# Editing a nanobody against a maltose/galactoside acetyltransferase domain-containing protein

The target is a maltose/galactoside acetyltransferase domain-containing protein from Colpodellida.

Target sequence: MDLIREKDGASRRRRFENEEFRKMVSGELYRVDELLNSGLREAKIICEAYNNRRAADVSAAANMPLLRMLFGAVGEGSFIEPPLRVDYGFNTELGRDVYMNYDTVILDVAPVKIGSFVKFGPGVHIYTAGHPLDPQQRKDKLEYGQPITIEDNVWVGGRVCVMPGVTIGRNSVIGAGSVVTKSIPPDCVAVGVPCKVVRKLPTTDGQDQNGNGQDEVKGA

Starting nanobody, numbered sequentially rather than by an antibody scheme: QVQLQESGGGLVQAGGSLRLSCAASGRIEDFGNVGWYRQAPGKERELVATIFKNGYTYYADSVRGRFTIARDNAKNTVYLQMNSLNPEDTAVYYCNAREGIPGYGDLEEYWGQGTQVTVSS

Structure prediction before any mutation:
């Protein structure tokens, strides 16, 4: 910890922005070079400090400085139960009032954007990282990333895996144990392996065209 | 085989604007990412902008704030709106797409033939 001087992940990120970093966050094939590997090591150091605190020392106020050092952004009111594990941290941004239960894993080689009021059950895994399907490219140690977005007020059930390139639309609920291989529209419940929409949620949009006073209780 | 066709290049004065188009023969929304590269004489090809399947966009630092990438799935086309052009933007612009399967690597990469953009002083 003494060798990490930046107080926020965005400032910390600037030390790692070489050619391979650019490839990594832009969706090009890349290799983990020495600089990127040191970025992975820094995130481990911060996560170790976060995860090894005594239970009496874990609180929203005590957590926030470490979360801000780790992540590219963290909104007010957000709380993450340790243990937490990430690849870099600084490619991940959290809105306000985000809650994550135990054992969250975020592989943020590509950008991860998590909106406000998002809730994770325990053991949620966010996977932006992948390896090529081509066997020779895998032997050559090539990797890629695809960004993930979880919009506002999404509830992700425990032990869900979110695969590269997925967006989960606002207000949606993802059933525990699901594998989300494709984007999920807003205002839905989706479950399963592979994860599929099984229900629409009620919405409050659909107000009248003259802008006054009418309630619409039908879904979108 | 997917084919990509660029259009919209040309000669423009500094400070001007152009919109490049990349039309695809396949469904553009099935690609993991579609982007624009450029190559100036004597230089290596460089990434300009990418739009991912999930709508996330990436811009090179040299064009951020001046260029906008957008996708129109109904027309199977990706656009690059280039504003506030300067002579350093002079290059051949190439459309690139990667076949995207969530959780899997790219099996095929596709390139267009390029469109020339020339920005005069």
């Amino acid at each position: 910890m003494d060798l990490i001087r930046e107080k926020d992940g965005a400032s910390r990120r600037r030390r790692f922005e070489n050619e391979e970093f650019r490839k990594m966050v832009s969706g090009e094939l890349y290799r983990v070079d020495e600089l990127l590997n040191s970025g992975l090591r820094e995130a481990k150091i911060i996560c170790e400090a976060y995860n090894n605190r005594r239970a009496a020392d874990v609180s929203a106020a005590a957590n926030m400085p470490l979360l801000r050092m780790l992540f590219g952004a963290v909104g007010e009111g957000s709380f993450i139960e340790p243990p937490l594990r990430v690849d870099y941290g600084f490619n991940t941004e959290l809105g306000r009032d985000v809650y994550m239960n135990y054992d969250t894993v975020i592989l943020d080689v590509a950008p991860v954007k998590i909106g406000s009021f998002v809730k994770f059950g325990p053991g949620v895994h966010i996977y932006t990282a992948g390896h090529p399907l081509d066997p020779q490219q895998r032997k050559d140690k090539l990797e890629y990333g695809q960004p993930i977005t979880i919009e506002d007020n999404v509830w992700v059930g425990g032990r869900v895996c979110v695969m590269p390139g997925v967006t989960i639309g606002r207000n949606s609920v993802i059933g525990a144990g699901s594998v989300v291989t494709k984007s999920i529209p807003p205002d839905c419940v989706a479950v399963g392996v592979p994860c599929k929409v099984v229900r629409k949620l009620p919405t409050t949009d659909g107000q009248d065209q003259n802008g006054n006073g009418q309630d619409e209780v039908k879904g979108a | 085989q997917v084919q990509l066709q660029e259009s919209g290049g040309g000669l423009v004065q500094a400070g001007g604007s152009l919109r490049l188009s990349c039309a695809a023969s396949g469904r553009i929304e099935d690609f993991g990412n579609v982007g624009w590269y450029r190559q100036a004489p004597g230089k290596e090809r460089e990434l300009v902008a990418t739009i991912f399947k999930n709508g996330y966009t990436y811009y090179a630092d040299s064009v951020r704030g001046r260029f906008t990438i957008a996708r129109d799935n109904a027309k199977n086309t990706v656009y690059l709106q280039m504003n506030s052009l300067n002579p350093e933007d002079t290059a051949v612009y190439y459309c690139n797409a990667r076949e995207g399967i969530p959780g899997y690597g790219d099996l095929e990469e596709y390139w267009g033939q390029g469109t020339q953009v020339t920005v005069s002083s």

All structures and binding effects described here are computed, not measured.

## Step 1: N54T, Y58M and G103L

This variant scores far below the starting design and is dropped. In the binder's original CDR2, N54 hydrogen-bonds to the backbone of target P147 and Y58 rests against target V25 and S26, while G103 in CDR3 only grazes target M163 and P164.

The variant cannot be placed reliably on the target, so its contacts are unknown. Losing an amide, losing an aromatic ring or adding bulk at a glycine could each be responsible.

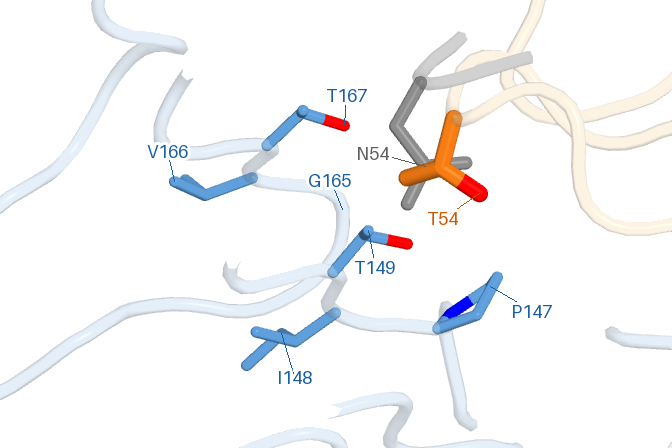
Binder edit N54T, with the old side chain in gray, the new one in orange, and target residues including P147, T149 and G165 in blue. Dashes in these pictures mark polar contacts in a single prediction; some don't hold up in repeat predictions, and the text doesn't count them.

## Step 2: G32A, F52L, G103S and L107V

The calculation strongly disfavors these edits, so the starting design stays. Binder F52 in CDR2 spans two stretches of the target, S26 and G27 in one and Q146 and P147 in the other. G32 in CDR1, and G103 and L107 in CDR3, make only glancing contact. No dependable binding geometry emerges for the variant. The lost ring is a natural suspect, but this step does not isolate it.

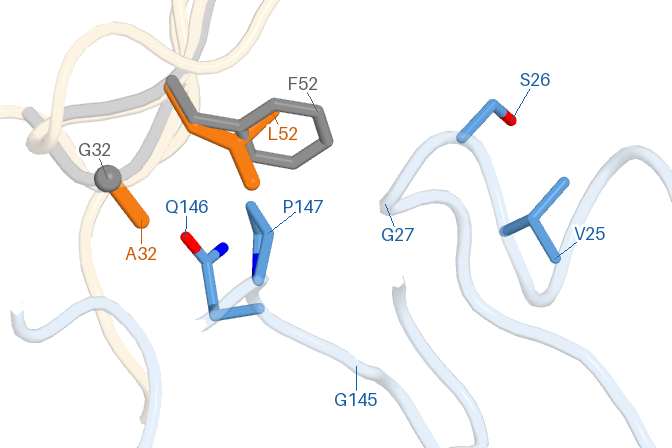
Binder edits F52L and G32A, overlaid on the earlier design's pose near target S26, G27, Q146 and P147.

## Step 3: F52I

On its own, F52I is predicted to destabilize the complex greatly, and it is not kept. This one change leaves the binder's placement uncertain. Isoleucine is hydrophobic too, so the patch formed by target S26, G27, Q146 and P147 probably needs the reach and flat face of a ring, which a shorter, branched side chain cannot supply.

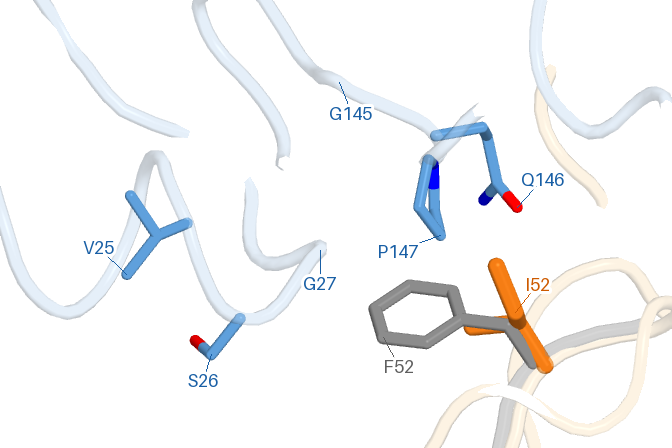
Binder edit F52I, superimposed on the earlier design's pose beside target S26, G27, Q146 and P147.

## Step 4: G100L

G100L outperforms the starting design in silico by a wide margin and becomes the best design so far. Glycine at this CDR3 position has no lasting target contact, whereas leucine lies against target Q146. Elsewhere, binder N33 gains a hydrogen bond to the same glutamine and binder P102 settles against target K182, although binder N54 loses its bond to the backbone of target P147.

Leucine plausibly fills unused space and steadies CDR3. Notice that a single edit can alter contacts in all three binding loops.

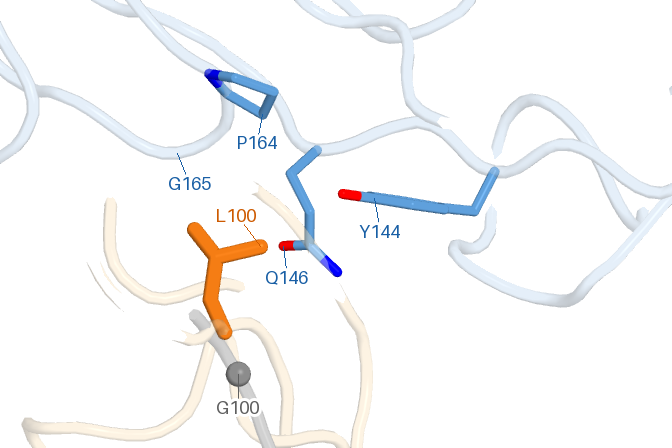
Binder edit G100L with target Y144, Q146, P164 and G165.

## Step 5: N54I, Y58E, R98Y and G105L

The predicted effect is strongly negative, and the G100L design stands. Before these edits, binder N54 hydrogen-bonds to target T149, and binder Y58 covers target R22, V25 and S26. In CDR3, R98 bonds to the backbone of target G27, and the backbone of G105 bonds to target Y144.

The variant has no trustworthy pose to inspect. Isoleucine cannot make side-chain hydrogen bonds, glutamate replaces a ring with a charge, and leucine restricts a backbone that glycine leaves flexible. Any of these may contribute.

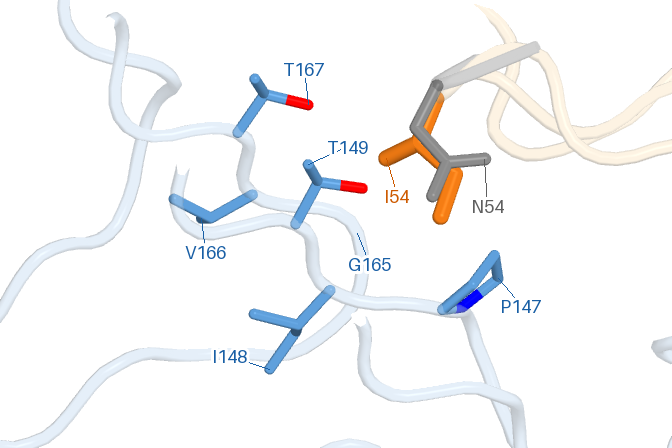
Binder edit N54I, laid onto the earlier design's pose near target P147, T149 and G165.

## Step 6: G32A, N33Q, N54Q and Y56F

This combination is favored by the calculation, and all four edits join G100L. In CDR1, Q33 keeps the hydrogen bond to target Q146 and adds another to the backbone of target S26, while A32 remains marginal. In CDR2, Q54 trades the bond to target T149 for bonds to the backbone of target P147 and G165, and F56 touches target P147 as well as P111. Binder L107 also comes to rest on target Q146.

Glutamine carries asparagine's amide one carbon farther out, which may be what brings the target backbone within reach. The gain, however, belongs to the group.

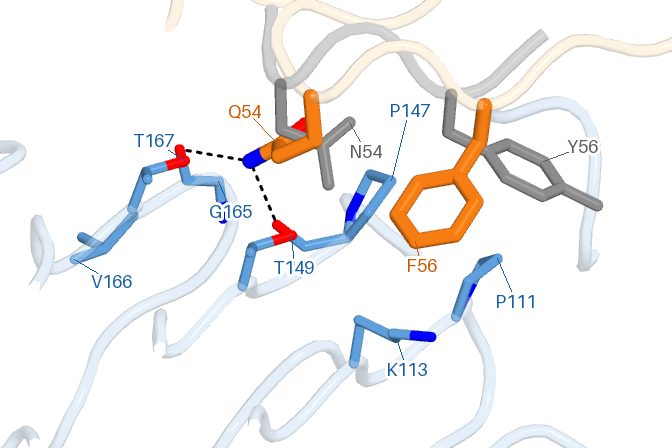
Binder edits N54Q and Y56F with target P111, K113, P147, T149 and G165.

## Step 7: Q33T, Q54M and L100N

The variant underperforms the best design so far severely in silico and is set aside. Its position on the target is unresolved, but the old contacts suggest reasons. Threonine is probably too short to bridge target S26 and Q146, methionine lacks the amide that bonds to target P147 and G165, and asparagine puts a polar group where leucine leans on target Q146.

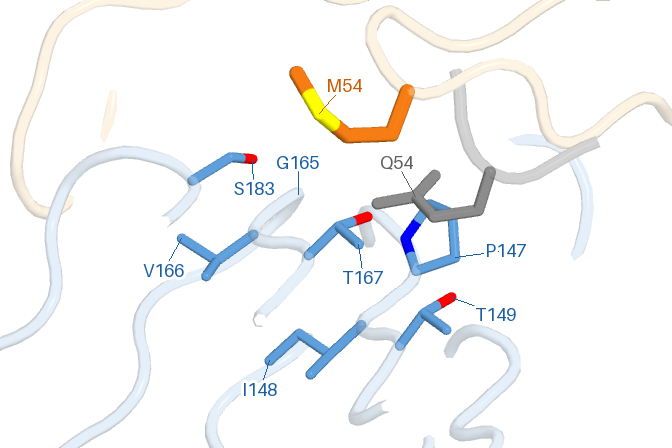
Binder edit Q54M with target P147, T149, G165 and S183.

## Step 8: F52S, Y58N, L100T and P102L

Together these edits score far below the best design so far, and none is retained. They remove the binder rings lying against the target helix around S26, shorten the side chain on target Q146, and replace the CDR3 proline that meets target K182. No convincing complex is modelled, which is consistent with giving up so much packing surface at once.

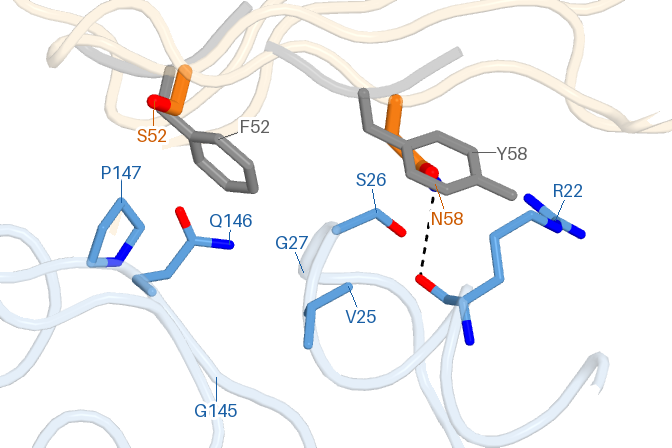
Binder edits F52S and Y58N with target R22, V25, S26, Q146 and P147.

## Step 9: K53N, R98L and G103W

A large destabilization is predicted, so the best design so far is unchanged. Binder position 53 in CDR2 only brushes the target as either lysine or asparagine. L98 loses arginine's hydrogen bond to the backbone of target G27. W103 spreads across target V179, T181, V193 and P194, where glycine hardly reached T181.

New contact does not guarantee a better prediction. The lost bond, the removal of positive charge or strain in CDR3 may outweigh it.

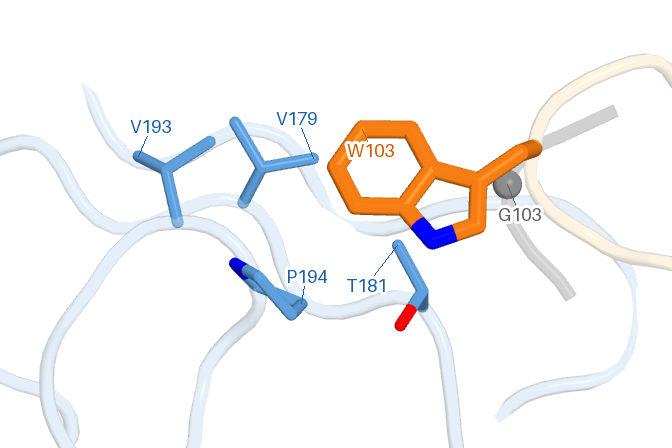
Binder edit G103W with target V179, T181, V193 and P194.

## Step 10: F56R

F56R is disfavored by the calculation, and phenylalanine stays. The binder's ring contacts both P111 and P147 of the target, while arginine keeps only P111. A flat, nonpolar face probably suits these prolines better than a flexible, charged chain, particularly with target K113 nearby.

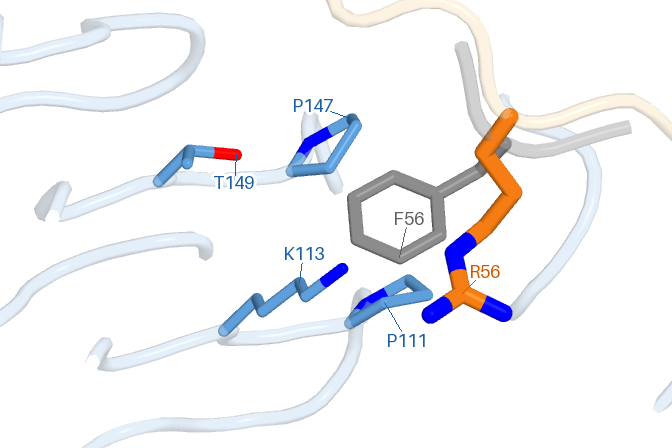
Binder edit F56R with target P111, K113, P147 and T149.

## Step 11: F31L, K53R and R98K

The predicted effect is positive, making this the best design so far. Binder R53 hydrogen-bonds to the backbone of target G165, which lysine only skimmed. K98 gives up the bond to target G27 but preserves the positive charge. Position 31 in CDR1 has no persistent target contact before or after.

The new arginine bond is a plausible source of the gain, though it is not tested alone. The bond to target G27 appears dispensable here, so its loss is unlikely to explain step 9 by itself.

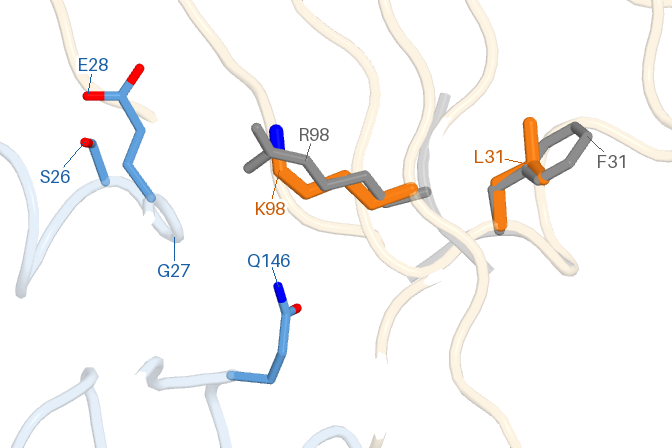
Binder edits R98K and F31L with target S26, G27, E28 and Q146.

## Step 12: V34T, E99R and E109D

This variant scores about level with the best design so far and is not adopted. Binder positions 34 in CDR1 and 99 and 109 in CDR3 make no sustained target contact in either form, which may explain why even a charge reversal is tolerated. Binder L100 picks up contacts with target Y144 and P164, without a clear predicted benefit.

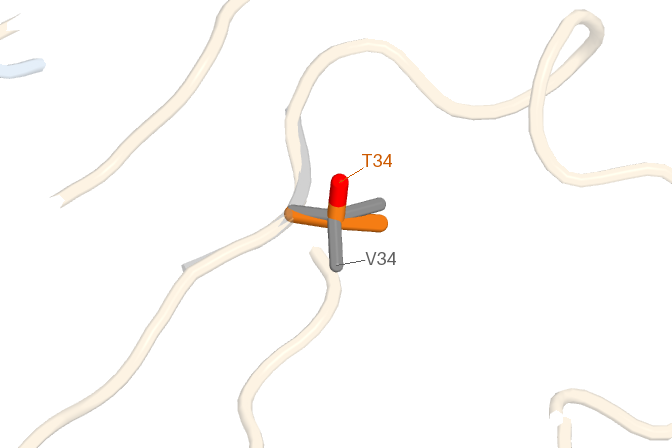
Binder edit V34T, with no target residue close enough to be drawn.

## Step 13: V34T

Alone, V34T is essentially neutral in silico, and valine is kept. Threonine has a similar branched shape, and neither residue engages the target steadily. Binder F56 loses its contact with target K113, suggesting that this particular contact matters little.

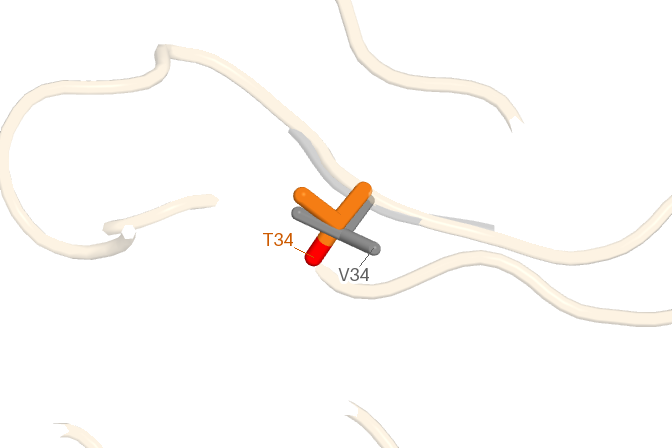
Binder edit V34T on its own, too far from the target for any of its residues to appear.

## Step 14: F52Q, P102E and G105I

These edits are heavily disfavored by the calculation and are discarded. Binder Q52 holds on to target P147 but loses the ring's packing against S26, G27 and Q146. E102 makes no stable contact, even though target K182, the proline's former partner, has the opposite charge. I105 touches target L133 but lacks glycine's backbone bond to target Y144. A new contact between binder Y104 and target T181 apparently cannot compensate.

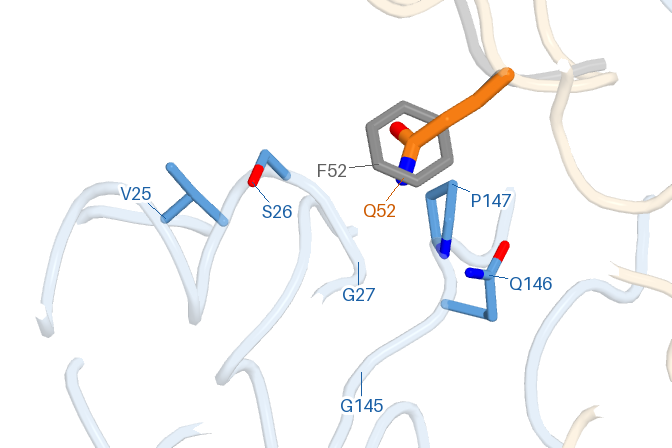
Binder edit F52Q with target S26, G27, Q146 and P147.

## Step 15: Q33N, Q54N and F56Y

Restoring these three starting residues underperforms the best design so far in silico, so Q33, Q54 and F56 remain. Binder N33 still bonds to target Q146 but no longer to S26. N54 returns to target T149 in place of the backbone of P147 and G165, and Y56 keeps target P111 and P147 but loses K113. Added packing by binder K98 and L100 does not make up the difference.

Because A32 stays in place, this reversal supports the trio's contribution in step 6, without separating its members.

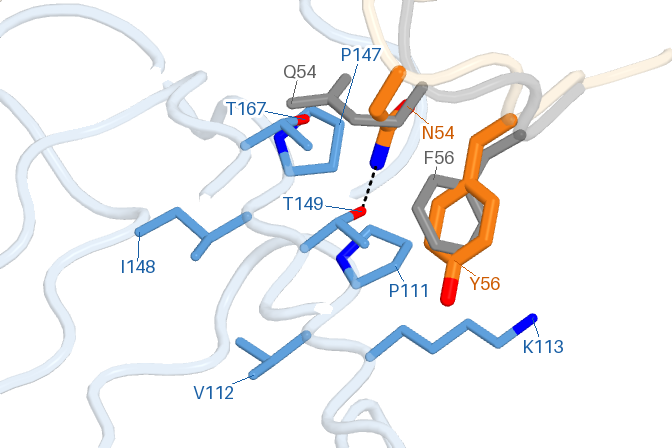
Binder edits Q54N and F56Y with target P111, K113, P147 and T149.

## The final design

The best design overall comes from step 11 and scores far above the start, with a confidently predicted interface. It carries F31L, G32A, N33Q, K53R, N54Q, Y56F, R98K and G100L.

Final sequence: QVQLQESGGGLVQAGGSLRLSCAASGRIEDLAQVGWYRQAPGKERELVATIFRQGFTYYADSVRGRFTIARDNAKNTVYLQMNSLNPEDTAVYYCNAKELIPGYGDLEEYWGQGTQVTVSS

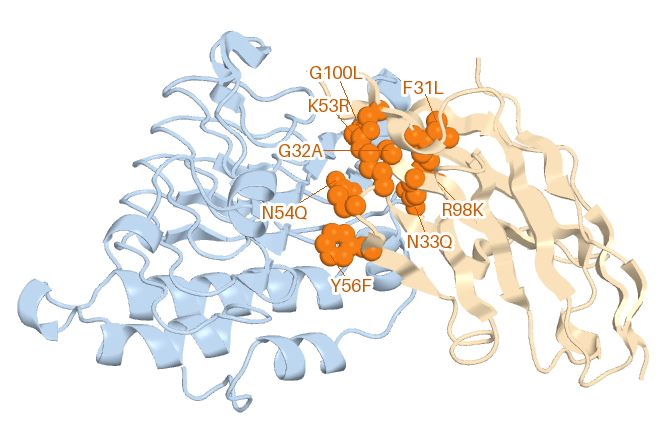
The whole final complex, with the target in pale blue, the binder in pale orange and the side chains that differ from the start as orange spheres.

## What this target wants from a binder

The predictions favor aromatic packing from CDR2. Binder F52 bridges target S26, G27, Q146 and P147, F56 covers target P111 and P147, and Y58 lies along target R22, V25 and S26. Single edits support the first two, while Y58 is changed only in combinations. In CDR3, leucine at 100, against target Q146, gives the clearest individual gain.

Around this core, the calculations prefer long polar side chains that reach the target's backbone: binder Q33 to S26, R53 to G165, and Q54 to P147 and G165. The model also relies on unchanged binder residues, with framework Y37 and L47 at target E28, P102 at target K182, and Y104 through L107 along target L133, Y144 and Q146.

The predictions argue against replacing the ring at binder position 52, even with another hydrophobic group such as isoleucine, and against arginine at 56. More tentatively, since the evidence comes from grouped edits, they disfavor shortening Q33 and Q54, making position 100 polar, or replacing P102, G103 or G105. The edits tried at 34, 99 and 109, away from the target, offer no predicted gain.